# A nanobody at the helix and strand surface of TFB5

The surface covered by this nanobody combines an exposed β-strand edge, a leucine-rich patch formed by neighbouring helices, and a more polar stretch near the C-terminus. It belongs to TFB5, a subunit of the general transcription and DNA repair factor IIH, from Microstromatales incertae sedis. All structures and effects on binding described here were computed by prediction, and none was measured in a laboratory.

Target sequence: MRAIRSTLLTCDAALKQLLLSLEESRPNNARFVIEDLDETHLLVDSSMVDEIRSLLQEELDKNSWSLQEGA

Starting nanobody (VHH): EVQLLESGGGLVQPGGSLRLSCAASGRTSGILFMAWFRQAPGKERELVSEIGGKGSTKYADSVKGRFTISRDNSKNTLYLQMNSLKPEDTAVYYCNALSFLDGTLRNYWGQGTLVTVSS

This is the structural model for those sequences.
């Protein structure tokens, strides 16, 4: 039986694609998406929410120019 | 919910200075990142400057050395110090905040403040 506590994330569509891209580049043991529900919703492992927040902060600090189409 | 309110825009001569402020209110504890964008008439909105969650700053090439972004965490206020202003800096300036809180990951935008650089 797999009883995983899940959290529904509501995301702007572009930010959801960022999250999916971040998960794709991670090792299998660090994945957090349980289900891709629709354009603006993801189901994620509740235990990973704080790590997702930290991941976002790091990626935005590193890659924010590319997300914002920097000059 | 995060509300952003810009102020400090106005008419200034070339070579002048302005300081923009963006007051953040509401559920501001989720803010990961803040930025200034601008949109000149007939052009697309462009990134001017950003400040990341670890305090790192970045600037568009066109404003480097002239603009300084800063944030006062105690007041939840973002600033843009604009020096040596040029006519090409004329635009509506928008404050942006990215927030992740209570299962919601969203960008928030202010209404904008107009900066006009003209003699």
């Amino acid at each position: 039986m797999r009883a995983i506590r899940s959290t529904l994330l509501t995301c702007d569509a572009a930010l959801k694609q960022l999250l999916l891209s971040l998960e794709e580049s991670r090792p299998n043991n660090a994945r957090f998406v349980i289900e891709d529900l629709d354009e603006t919703h993801l189901l994620v492992d509740s235990s990973m929410v704080d790590e997702i927040r930290s991941l976002l902060q790091e990626e935005l600090d590193k890659n924010s120019w590319s997300l914002q189409e920097g000059a | 919910e995060v509300q952003l309110l810009e102020s400090g825009g106005g008419l200034v001569q070339p070579g002048g200075s302005l300081r923009l402020s963006c007051a953040a209110s509401g559920r501001t504890s989720g803010i990961l990142f803040m930025a200034w964008f601008r949109q000149a008439p007939g052009k697309e909105r462009e990134l001017v400057s950003e400040i990341g969650g670890k305090g790192s700053t970045k600037y568009a090439d066109s404003v480097k050395g002239r603009f300084t972004i800063s944030r006062d965490n105690s007041k939840n206020t973002l600033y843009l110090q604009m020096n040596s202003l040029k006519p090409e800096d004329t635009a509506v300036y928008y404050c942006n905040a990215l927030s992740f809180l209570d299962g919601t990951l969203r960008n928030y935008w202010g209404q904008g403040t107009l900066v006009t650089v003209s003699s």

Residues are numbered sequentially along each chain, without an antibody numbering scheme. Substitutions always refer to the binder, and each variant was made from the best design so far.

## CDR3, CDR1 and the strand edge

The first substitution was N107A in CDR3, where N107 had a backbone hydrogen bond to target D12. For N107A, predicted binding to the target was higher, and the substitution was carried forward. Alanine kept that bond, which needs no particular side chain. Elsewhere, binder E50 gained a hydrogen bond to the backbone of target S64, while binder F37 lost contact with target Q68. The local contacts did not explain the gain.

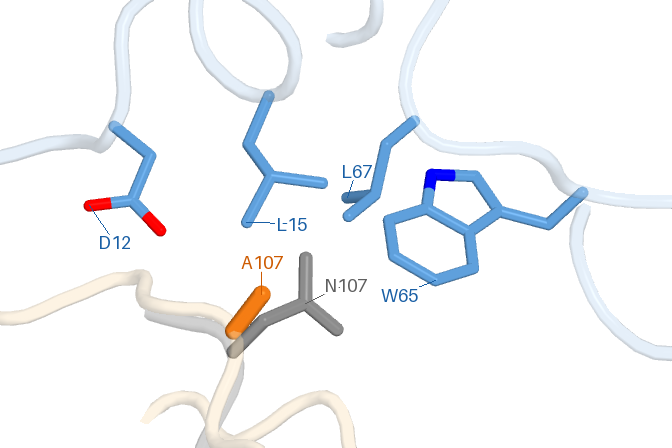
N107A is shown with target D12, L15, W65 and L67, with the old side chain gray, the new one orange and target residues blue. Only one of the repeated predictions is pictured each time, with dashes for its possible hydrogen bonds; only those that persist from model to model count as bonds in the text.

In L32S/G103L, the original L32 of CDR1 lay against target R53, L56 and L60, and G103 of CDR3 paired its backbone with that of target T10. Here predicted binding was greatly diminished. No reliable bound arrangement emerged. Serine may have left the helix poorly covered, or leucine may have crowded the strand, but the pair could not separate these effects.

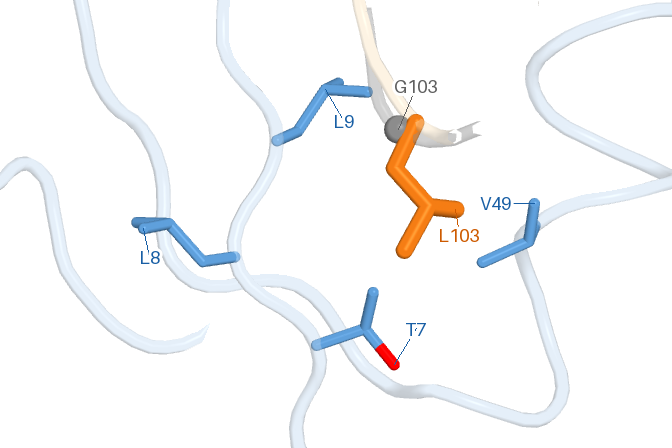
G103L is shown beside target T7, L8, L9 and V49.

## CDR1 and CDR2 along the long helix

S56T altered a CDR2 serine that hydrogen-bonded to the backbone of target D61. Under S56T, modelled binding was essentially unaffected, and serine was retained. Threonine only grazed target D61, and the bond from binder E50 to target S64 disappeared, suggesting that neither hydrogen bond contributed much.

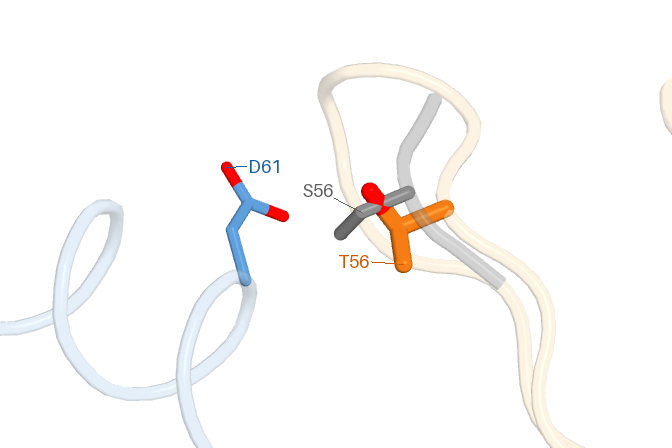
S56T is shown with target D61.

G30D replaced a CDR1 glycine whose backbone hydrogen-bonded to target R53. Judged against the best design so far, this variant's predicted hold was far looser. It could not be placed on the target with confidence. Although aspartate might seem a natural partner for arginine, the loop may need glycine's small size or backbone freedom.

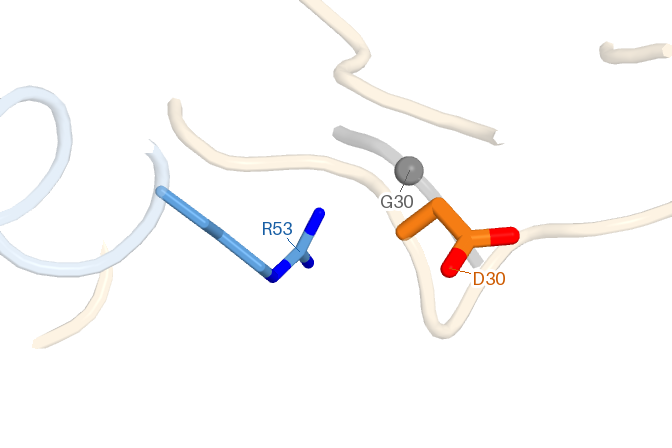
G30D is shown with target R53.

L32N changed only the leucine resting on target R53, L56 and L60. For L32N, computed binding was much lower, with no dependable complex to inspect. Asparagine is close to leucine in size but polar, so the likely cause was the loss of a hydrophobic partner for the target's leucines.

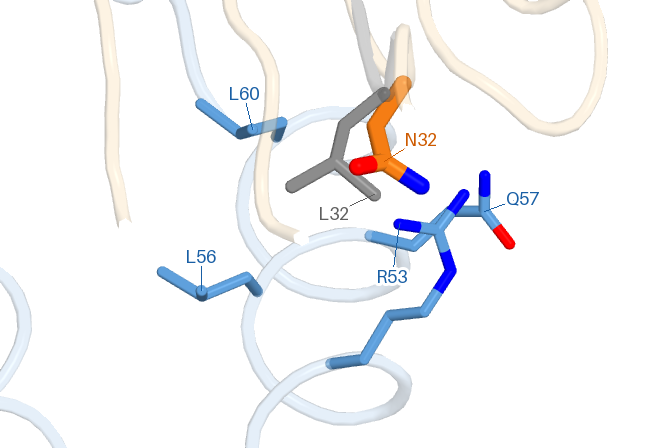
L32N is overlaid on the earlier design's pose, near target R53, L56, Q57 and L60.

F33R/L98I changed two residues that both touched target L60 and W65, with binder L98 also reaching target L15. Here predicted binding was enhanced, and both substitutions were kept. I98 preserved the leucine's contacts. R33 still lay against target L60 and hydrogen-bonded to the backbone of target W65, although binder E50 lost its bond to the backbone of target S64. Arginine's aliphatic stem and polar tip may suit this border of the hydrophobic patch, but neither substitution was tested alone.

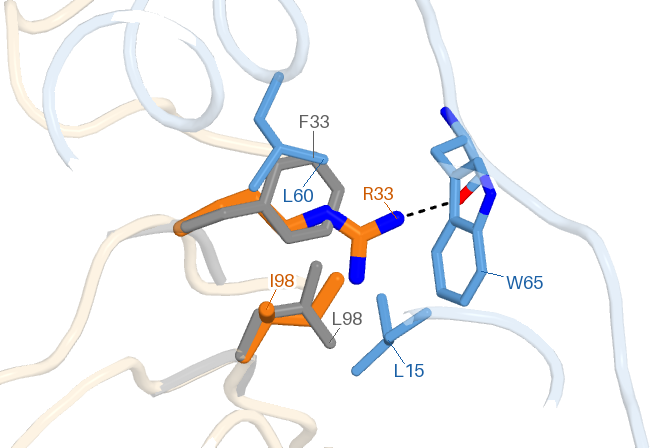
F33R and L98I are shown with target L15, L60 and W65.

## CDR3 and the hydrophobic patch

F100L/L105I altered two CDR3 residues. F100 sat among target L9, V49, I52, R53 and L56, with a backbone hydrogen bond to that arginine. L105 nestled against target C11, L15, L19 and L56, while its backbone paired with target T10 and D12. Under F100L/L105I, expected binding was far worse, and the binder's placement became uncertain. Both changes preserved hydrophobicity, which suggests that shape mattered at one or both sites: leucine lacks the ring, and isoleucine branches closer to the backbone.

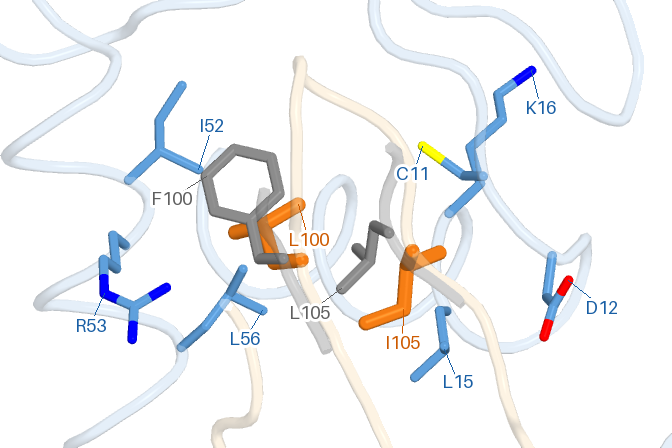
F100L/L105I is overlaid on the earlier design's pose, near target C11, D12, L15, K16, I52, R53 and L56.

T104P/L105F replaced the same leucine and its neighbour T104, which only brushed target T10. Compared with the best design so far, the variant's modelled hold was much looser. No trustworthy binding geometry was found. Proline could have distorted the backbone beside the target strand, or phenylalanine could have overfilled the leucine's pocket.

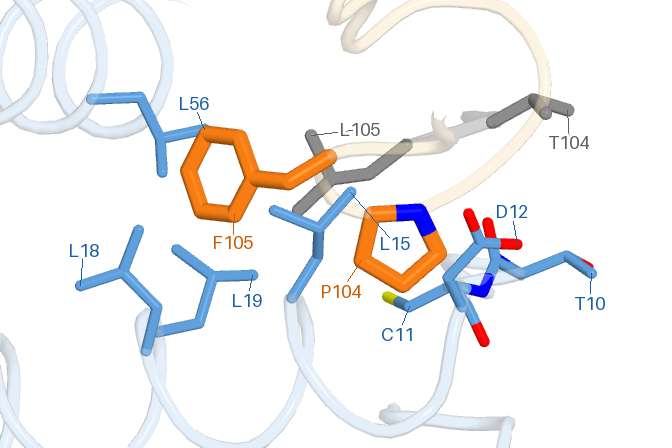
T104P/L105F is superimposed on the earlier design's pose, with target T10, C11, D12, L15, L18, L19 and L56.

F100Y/A107N added a hydroxyl to the ring lying between target L9 and the long helix, and restored asparagine where the binder backbone bonded to target D12. For this pair, predicted binding was far lower, and the complex was too uncertain to interpret. A hydroxyl may be costly to bury among nonpolar residues, but the variant also undid an earlier favorable substitution, so tyrosine cannot take all the blame.

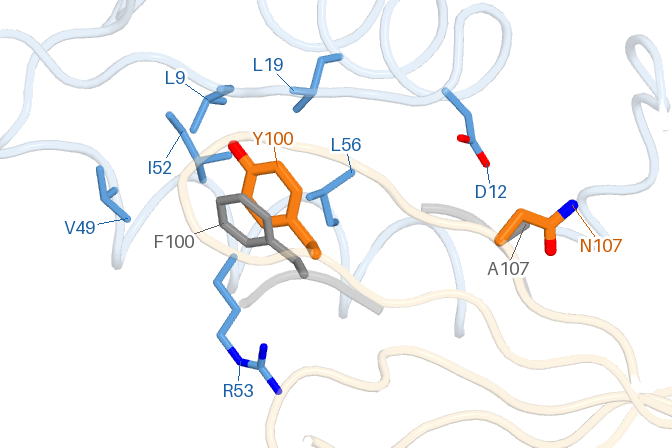
F100Y/A107N is overlaid on the earlier design's pose, with target L9, D12, L19, V49, I52, R53 and L56.

## The polar rim and the adjoining pocket

K58V replaced a CDR2 lysine that lay along target N63 and S64. Here computed binding was largely unaffected, and lysine stayed. Valine made only glancing contact with target K62, and binder E50 lost its contacts with target S64. These rim interactions apparently mattered little in this design.

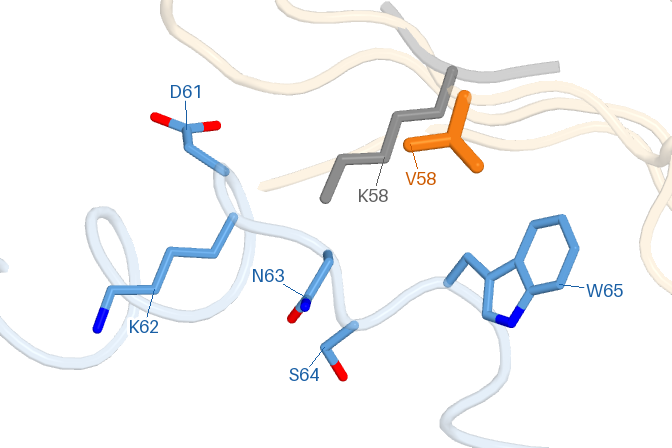
K58V is shown with target D61, K62, N63, S64 and W65.

L105M changed only the leucine enclosed by target C11, L15, L19 and L56. Under L105M, predicted binding was much worse. Methionine nevertheless reached the same residues and kept the backbone bonds to target T10 and D12. The losses appeared elsewhere: binder G30 no longer bonded to target R53, and binder F100 no longer touched target V49. The longer, more flexible side chain may have changed how the loops were seated, so the same neighbours need not mean the same fit.

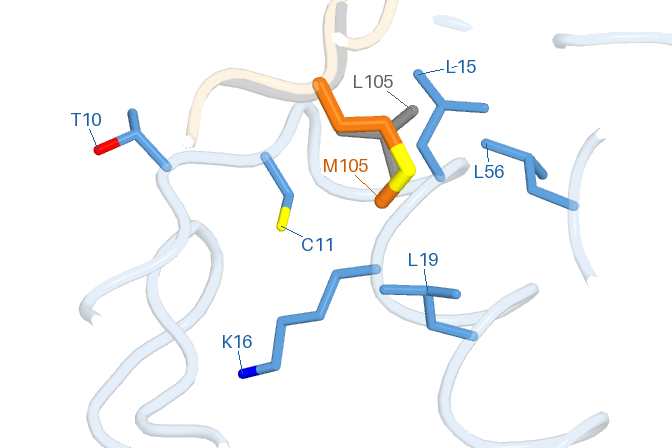
L105M is shown among target T10, C11, L15, K16, L19 and L56.

S29Q lengthened a CDR1 residue whose backbone hydrogen-bonded to target R53. Judged against the best design so far, the variant's expected hold was neither firmer nor looser, and it was not adopted. Glutamine scarcely met target R53, suggesting that the original bond was dispensable.

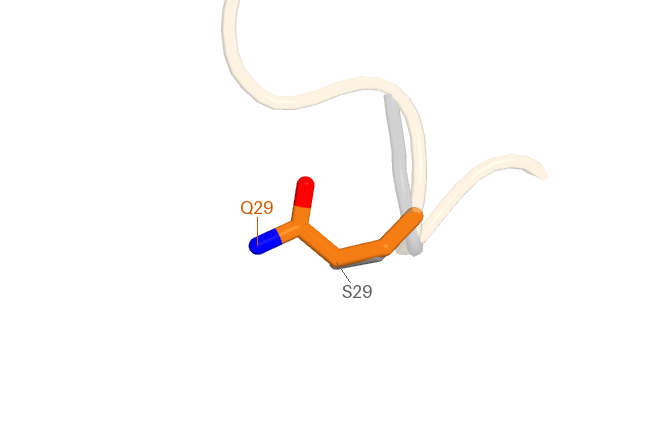
S29Q is shown, with no target residue near enough to be drawn.

## The C-terminal stretch and its neighbouring surfaces

In E50K/G55F/G103D, the original E50 touched and hydrogen-bonded to target S64, G55 had no consistent target contact, and G103 paired with the backbone of target T10. For this combination, predicted binding was higher, and all three substitutions were carried forward.

K50 hydrogen-bonded to the backbones of target L60, K62 and S64, lay against target W65 and formed a salt bridge with target E69. D103 kept the backbone pairing and added contact with target T7 and L9, while F55 found no steady partner. Binder R33 also gained a salt bridge to target E69, and framework residues F37 and W109 met target G70. In exchange, binder G30 and L32 lost contact with target R53, and binder K54 no longer rested on target D61. Lysine plausibly suited a site lined by backbone carbonyls and a glutamate, although its contribution was not isolated.

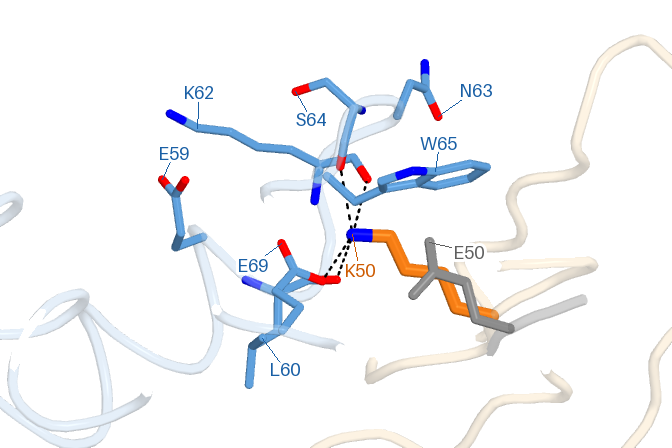
E50K is shown with target E59, L60, K62, N63, S64, W65 and E69.

R33V/K58L/F100V involved all three CDRs. R33 had engaged target L60 and E69, K58 had contacted target N63 and W65, and F100 had covered target L9, V49 and R53. Here modelled binding was sharply diminished. The binder shifted: V33 lacked the salt bridge, L58 retained only packing against target N63, and V100 merely skimmed target R53 and L56. Binder F37, L47 and K50 also lost contacts with target G70, W65 and S64, respectively. Lost charge and lost bulk could both have contributed.

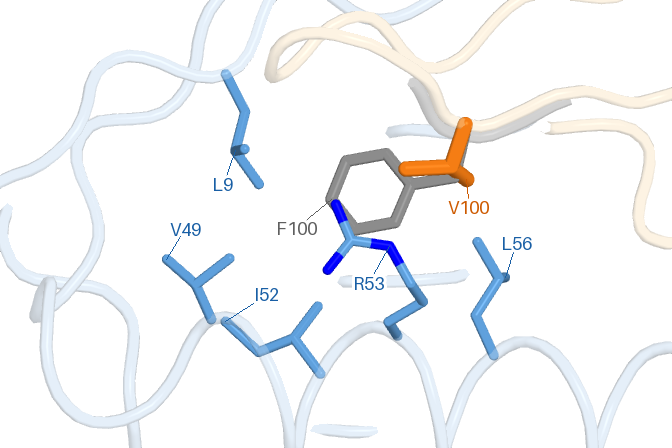
F100V is shown with target L9, V49, I52, R53 and L56.

G52K placed a long side chain where a CDR2 glycine had lightly touched target Q57 and D61. Under G52K, computed binding was far worse. The new lysine rested against target D61, but binder K50 lost its contacts with target S64 and W65, and binder F37 left target G70. The added bulk probably disturbed the fit around the target's loop.

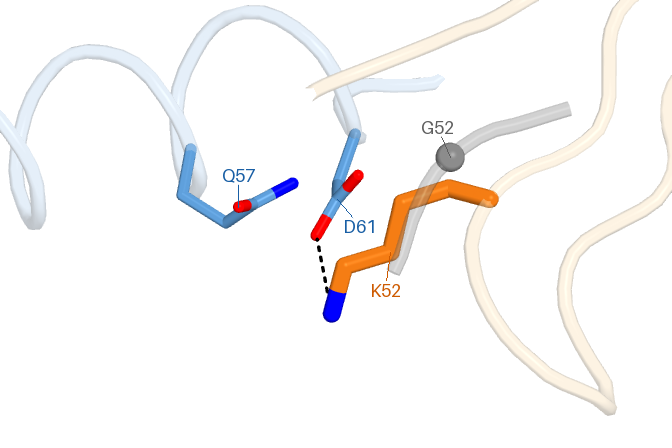
G52K is shown beside target Q57 and D61.

## The helix face between CDR1 and CDR3

L32T/L105H replaced two leucines that shared target L56. L32 now also touched target Q57 and L60, with a backbone bond to the glutamine, while L105 still met target C11, L15 and L19. Against the best design so far, the variant's predicted hold was far looser, and no convincing complex formed. Both replacements were more polar and differently shaped, so either could have spoiled the hydrophobic packing.

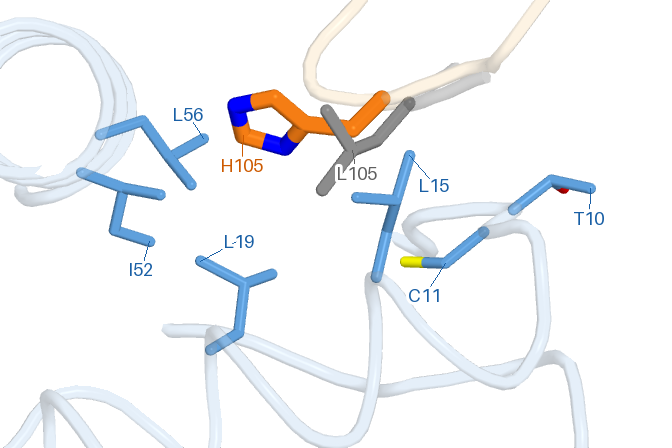
L105H is overlaid on the earlier design's pose, among target T10, C11, L15, L19, I52 and L56.

In L32R/T57Q/F100Y, the original L32 covered target L56, Q57 and L60, T57 just reached target N63, and F100 lay against target L9, V49 and R53. For this variant, expected binding was much lower. Its position on the target remained unresolved. A charge at binder position 32 or a hydroxyl at 100 seemed a likelier cause than the peripheral T57Q, though their effects could not be separated.

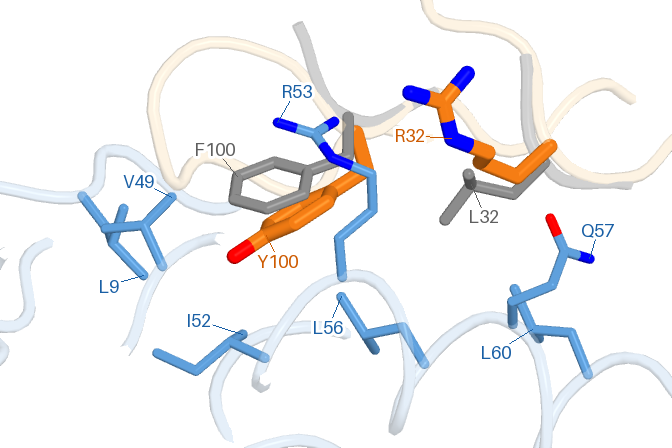
L32R and F100Y are superimposed on the earlier design's pose, with target L9, V49, I52, R53, L56, Q57 and L60.

## The whole interface

The best design overall combined N107A, F33R/L98I and E50K/G55F/G103D, and its predicted binding was far better than that of the starting nanobody.

Final sequence: EVQLLESGGGLVQPGGSLRLSCAASGRTSGILRMAWFRQAPGKERELVSKIGGKFSTKYADSVKGRFTISRDNSKNTLYLQMNSLKPEDTAVYYCNAISFLDDTLRAYWGQGTLVTVSS

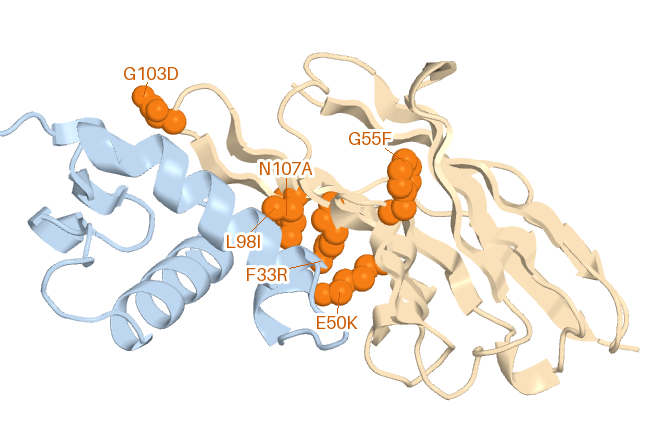
The final complex is shown with the target pale blue, the binder pale orange and side chains that differ from the start as orange spheres.

The predictions favored a hydrophobic core of binder L32 on the long helix, F100 between helix and strand, and L105 in the pocket beside target C11. Every variant that altered one of these fared far worse, although only positions 32 and 105 were changed alone. Alongside this core, the favored designs kept the binder backbone at 103, 105 and 107 bonded to target T10 and D12, with alanine preferred to asparagine at 107.

Toward the target's C-terminus, the predictions favored combinations with long, positive side chains at binder positions 33 and 50, facing target E69 and nearby backbone carbonyls. Binder I98 supplied aliphatic packing and D103 lay against the strand, but each of these four arrived with other substitutions. Binder positions 29, 56 and 58 tolerated the single changes tried, without predicted gain.

The predictions argued against polar residues at binder position 32, replacing the glycines at 30 and 52 with larger charged residues, and assuming that another hydrophobic side chain could stand in for F100 or L105.